The starting design was a 121-residue nanobody, modelled with all three of its binding loops (CDRs) against a largely helical surface of its target, a bacterial ACB domain-containing protein.

Target: MNLDDNFKSAADRATKLPKRPPNDILLQLYALYKQGNEGDVTGDRPGFADFEGRAKFDAWNKIKGKSNDEAKQEYISLVEKLEQEAAG

Starting nanobody: QVQLQESGGGLVQPGGSLRLSCAASGRTTIINARSWFRQAPGKEREFVAVANRLVDRTFYADSVQGRFTVSRDDAKNTVYLQMNSLKPEDTAVYYCAIRLYFNYGGTIDYWGQGTQVTVSA

Residues are numbered sequentially along each chain, not by an antibody scheme. CDR1 lay beside target Lys16 and Arg20. CDR2 reached from target Asn23 to Phe51 and Glu52, while CDR3 set aromatic side chains near target Leu26, Tyr30 and Tyr33.

All structures and outcomes here are computed predictions, untested by experiment. Each variant made one replacement in the baseline, the best binder up to that point.

## Tyr101Leu

In CDR3, Tyr101 hydrogen-bonded to the backbone of target Leu26 and Tyr30. With leucine there, the binder was predicted to bind about as strongly as the baseline, which was retained.

Leu101 rested against target Leu26, and its backbone bonded to target Lys56. The tyrosine's hydrogen bonds therefore seemed replaceable.

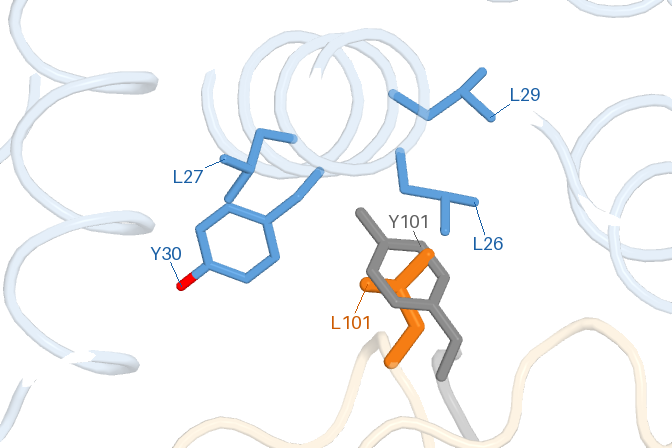
Tyr101Leu, with the old side chain in gray, the new one in orange, and target Leu26, Leu27, Leu29 and Tyr30 in blue. Each close-up shows one of several predicted models, with close polar atoms joined by dashes; the description keeps to bonds found in a majority of the models.

## Tyr101Phe

This replacement removed only the hydroxyl through which Tyr101 bonded to the target backbone. Its predicted effect was to improve binding, and the variant became the baseline.

Phe101 lay against target Leu26 and Tyr30. Burying a hydroxyl means stripping away its water, and the tyrosine's bonds may not have repaid that cost.

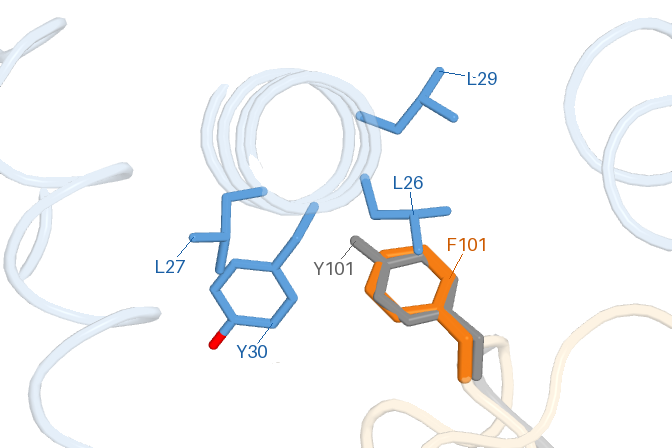
Tyr101Phe beside target Leu26, Leu27, Leu29 and Tyr30.

## Tyr104Val

Further along CDR3, Tyr104 leaned on target Tyr30 and Tyr33. After its replacement with valine, the binder was expected to bind more loosely.

Val104 only grazed target Tyr33 and Lys34. Its short side chain probably could not span the aromatic surface that the ring had covered.

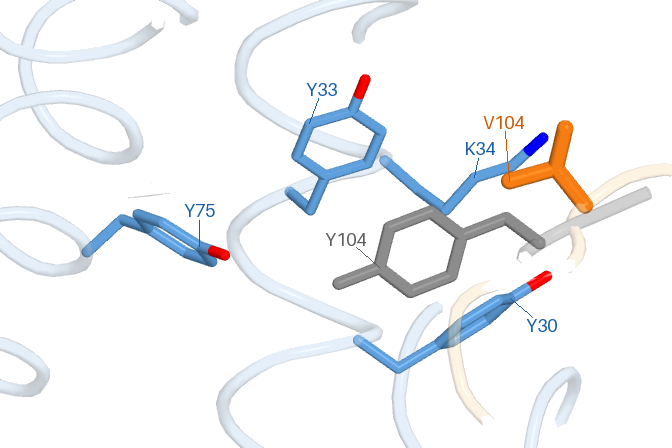
Tyr104Val with target Tyr30, Tyr33, Lys34 and Tyr75.

## Tyr104Pro

Proline was also tried in place of Tyr104 and its contacts with the two target tyrosines. This binder was computed to bind more weakly than the baseline.

Pro104 made no lasting contact with the target. Lost packing was the simplest explanation, although proline also restricts the shape of a loop.

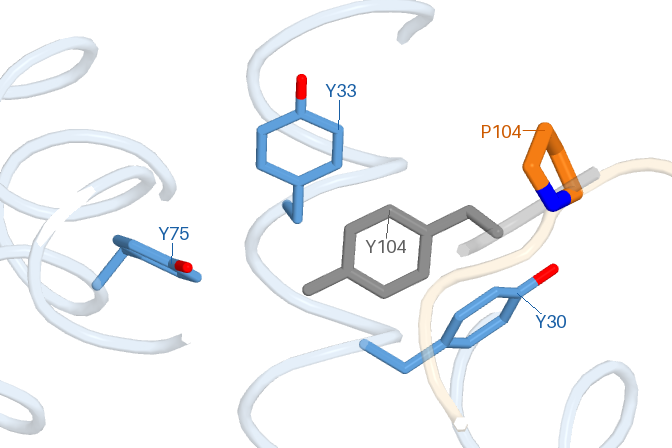
Tyr104Pro with target Tyr30, Tyr33 and Tyr75.

## Arg57Gly

Arg57 in CDR2 lay against target Phe51, and glycine removed its side chain entirely. The modelled effect was to reduce binding.

Gly57 had no consistent partner on the target. Arginine's long chain and flat tip can cover an aromatic ring, so it likely supplied useful packing despite its charge.

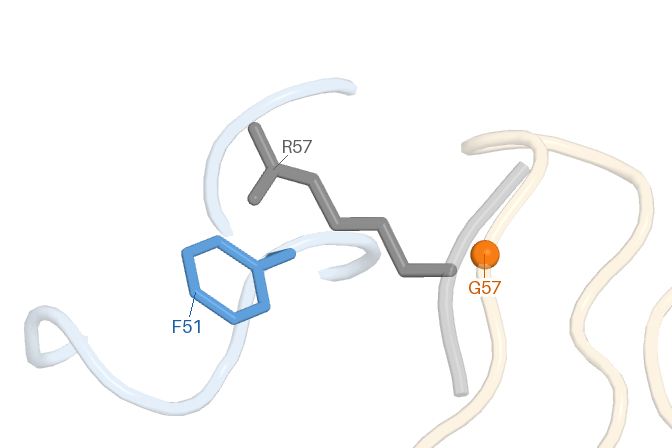
Arg57Gly near target Phe51.

## Leu54Val

Leu54 in CDR2 nestled among target Asn23, Leu26, Leu27 and Glu52, with a backbone hydrogen bond to that asparagine. Once it was shortened to valine, the binder was predicted to bind far more loosely.

The variant could not be placed on the target with confidence, leaving no contacts to interpret. Valine branches next to the backbone and may have lacked the reach to fill this site.

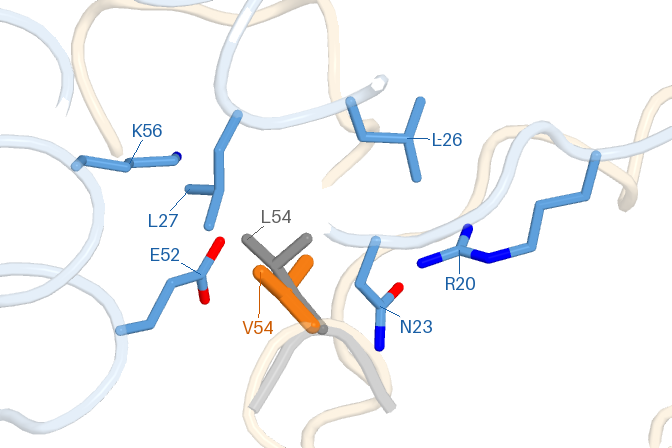
Leu54Val with target Asn23, Leu26, Leu27 and Glu52.

## Thr29Trp

In the baseline, Thr29 of CDR1 hydrogen-bonded to the backbone of target Leu17. A binder carrying tryptophan there was predicted to bind more weakly.

Trp29 kept that bond, spread over target Leu17, Lys19, Arg20 and Pro21, and added a backbone bond to the arginine. However, binder Ile30 lost contact with target Leu26. The bulky ring may have gained its contacts at the expense of a more valuable one.

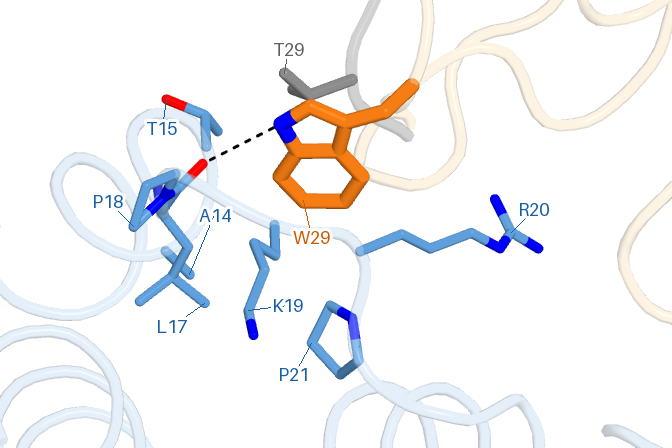
Thr29Trp beside target Leu17, Lys19, Arg20 and Pro21.

## Leu54Thr

Threonine replaced Leu54 in its niche among target Asn23, Leu26, Leu27 and Glu52. The computed effect was a large reduction in binding.

Again, no reliable bound arrangement emerged. Threonine shares valine's short, branched shape, and since the nonpolar valine also fared badly, shape seemed a likelier cause than polarity alone.

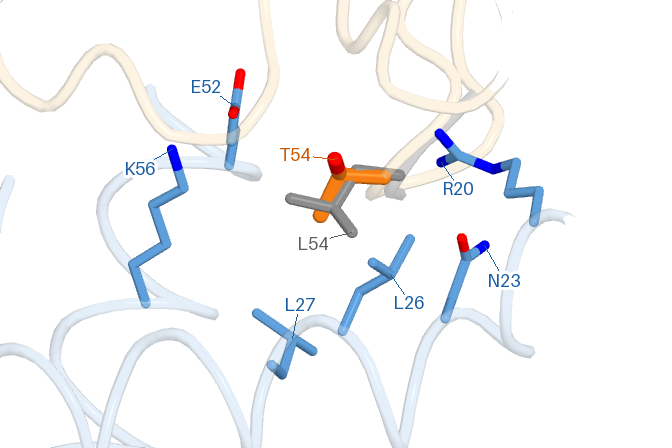
Leu54Thr with target Asn23, Leu26, Leu27 and Glu52.

## Arg57Tyr

Tyrosine took the place of Arg57, which rested on target Phe51. After this replacement, looser binding was predicted.

Tyr57 still touched target Phe51, but binder Phe59 no longer did. The new ring may have displaced its neighbour instead of adding to the packing.

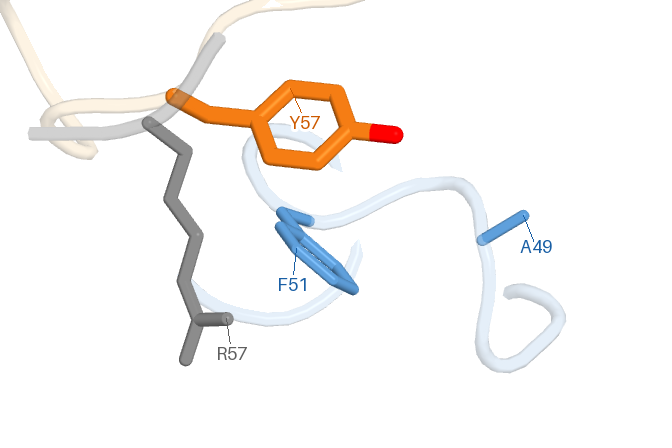
Arg57Tyr near target Ala49 and Phe51.

## Tyr104Phe

This replacement took the hydroxyl off Tyr104, whose ring met target Tyr30 and Tyr33. The variant was predicted to bind more strongly and became the baseline, now carrying Phe101 and Phe104.

Phe104 kept both partners, while binder Ile31 lost a backbone bond to target Arg20. The contacts did not explain the gain, though a less polar ring may have been easier to bury.

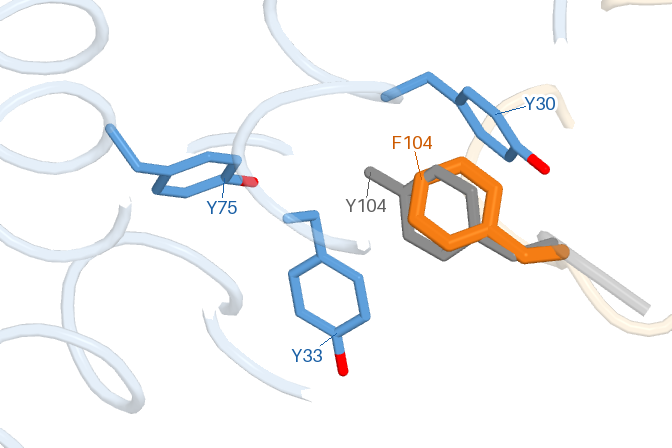
Tyr104Phe with target Tyr30, Tyr33 and Tyr75.

## Ile30Gly

Ile30 in CDR1 touched target Leu17, Arg20 and Leu26. Replacing it with glycine reduced predicted binding.

Gly30 merely brushed target Arg20. Binder Thr29 picked up contacts nearby, but these apparently could not make up for the missing hydrophobic side chain.

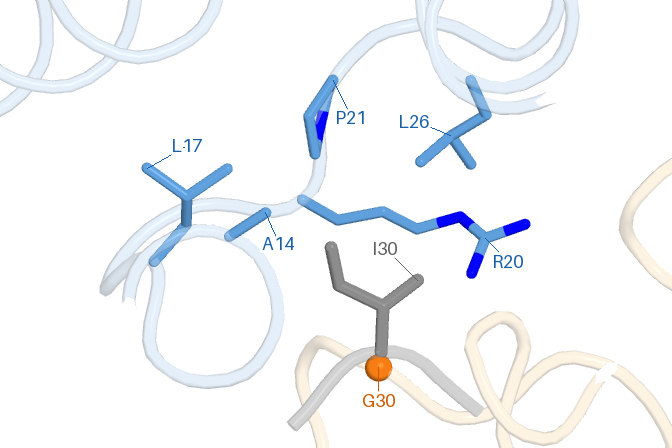
Ile30Gly with target Leu17, Arg20, Pro21 and Leu26.

## Phe101Glu

Phe101 sat against target Leu26 and Tyr30. After a change to negatively charged glutamate, the binder was expected to hold less tightly.

Glu101 formed a salt bridge with target Arg20 and still touched Leu26, but no longer Tyr30. Binder Ile30 also lost its packing against target Arg20 and Leu26. The charge pair probably did not repay the lost nonpolar contact.

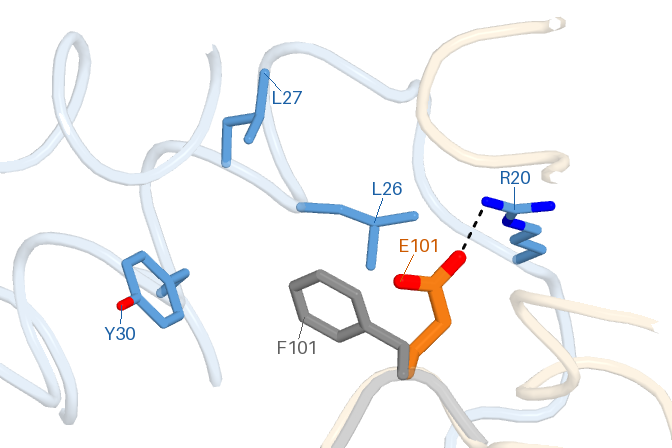
Phe101Glu with target Arg20, Leu26, Leu27 and Tyr30.

## Phe104Met

Flexible methionine replaced the ring of Phe104, which contacted target Tyr30 and Tyr33. This binder was modelled as binding more weakly than the baseline.

Met104 kept only target Tyr30, and binder Leu54 and Arg57 each lost some packing. Hydrophobic character alone seemed insufficient here.

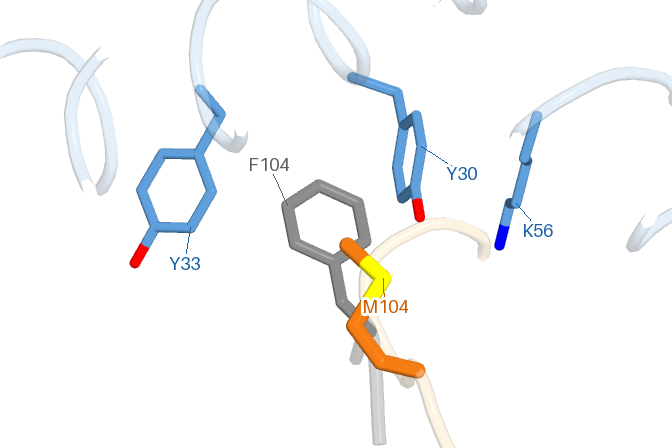
Phe104Met with target Tyr30, Tyr33 and Lys56.

## Phe104Leu

Leucine was then substituted for Phe104 against the same pair of target tyrosines. The predicted effect was a sharp drop in binding.

Leu104 also reached only target Tyr30, while binder Ile30 and Leu54 both lost touch with target Leu26. A poor fit in CDR3 may thus have unsettled the other loops.

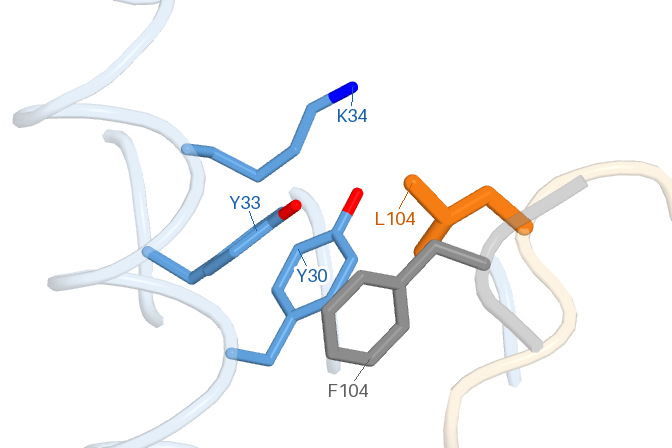
Phe104Leu with target Tyr30, Tyr33 and Lys34.

## Phe104Ile

This variant exchanged Phe104, the partner of target Tyr30 and Tyr33, for isoleucine. Afterwards, the binder was expected to bind much more loosely.

Ile104 made only glancing contact with target Tyr33 and Lys34. Together, the replacements at this position suggested that covering both target tyrosines took a flat aromatic ring.

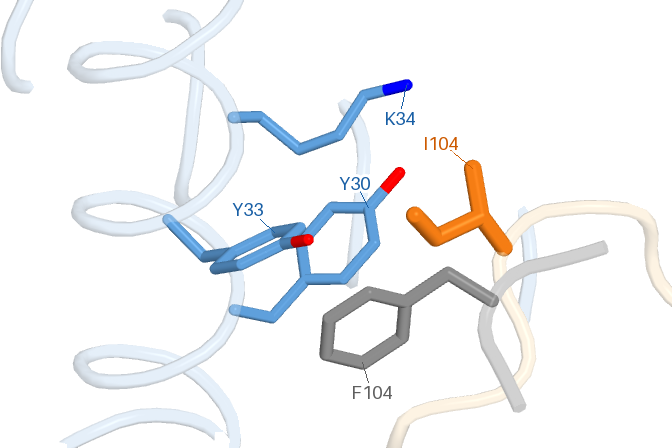
Phe104Ile with target Tyr30, Tyr33 and Lys34.

## Ile30Val

Valine trimmed one carbon from Ile30, which lay against target Leu17, Arg20 and Leu26. This binder was predicted to bind about as strongly as the baseline, so isoleucine stayed.

Val30 retained only target Leu26, while binder Thr29 and Phe102 gained contacts. Set beside the glycine result, this hinted that reaching that leucine was the position's main contribution.

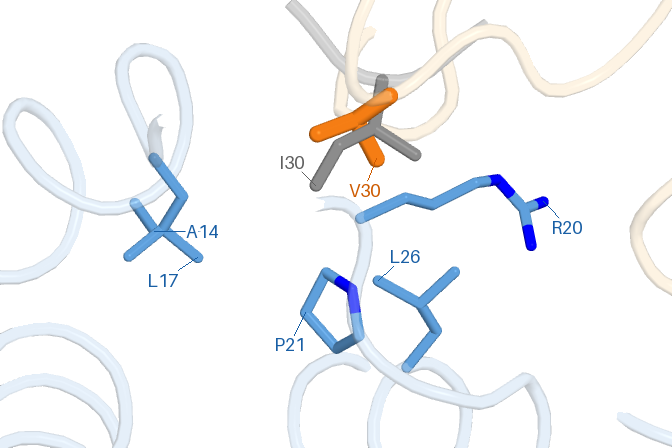
Ile30Val with target Leu17, Arg20, Pro21 and Leu26.

## Asn52Lys

Binder Asn52, in CDR2, hydrogen-bonded to target Glu52. Replacing it with positively charged lysine greatly reduced computed binding.

Lys52 did form a salt bridge with the glutamate. However, binder Arg53 lost its backbone bond to target Asn23, and binder Ile30 came away from target Arg20 and Leu26. Accommodating the longer side chain probably disturbed the surrounding fit.

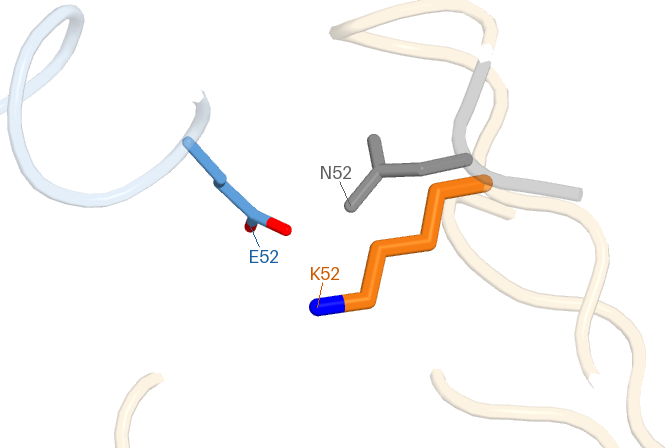
Asn52Lys beside target Glu52.

## Arg53Leu

Arg53 in CDR2 pressed against target Arg20, bringing two positive charges together, and its backbone bonded to target Asn23. After replacement with leucine, the binder was predicted to bind far more tightly and became the baseline.

Leu53 kept the backbone bond and made no packing contact of its own. Binder Ile31 regained its backbone bond to target Arg20, and binder Leu54 reached target Lys56. Relief of charge repulsion was the likeliest source of the gain.

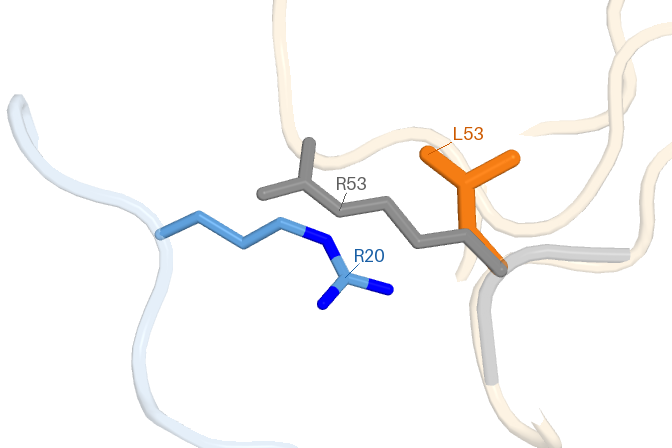
Arg53Leu near target Arg20.

## The resulting design and its lessons

The best design combined Tyr101Phe, Tyr104Phe and Arg53Leu. It was predicted to bind far better than the starting nanobody, with a confidently modelled interface.

Final nanobody: QVQLQESGGGLVQPGGSLRLSCAASGRTTIINARSWFRQAPGKEREFVAVANLLVDRTFYADSVQGRFTVSRDDAKNTVYLQMNSLKPEDTAVYYCAIRLFFNFGGTIDYWGQGTQVTVSA

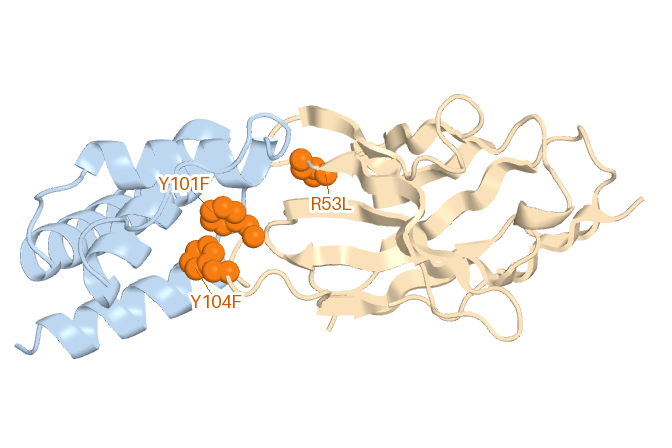
The final complex, with the target in pale blue, the binder in pale orange, and the Arg53Leu, Tyr101Phe and Tyr104Phe side chains as orange spheres.

Against this target, the predictions favored well-fitted nonpolar side chains along the helix bearing Leu26, Tyr30 and Tyr33. In the binder, that meant leucine at 54, phenylalanine at 101 and 104, and isoleucine or valine at 30. Around this core, they favored uncharged leucine at 53 near target Arg20, compact asparagine at 52 to bond with target Glu52, and arginine at 57 to share target Phe51 with binder Phe59.

They disfavored a positive charge at binder position 53, short branched residues at 54, nonaromatic residues at 104, and glycine at 30 or 57. They also disfavored tryptophan at 29, lysine at 52 and glutamate at 101, whose extra contacts or salt bridges came with a loss of existing packing.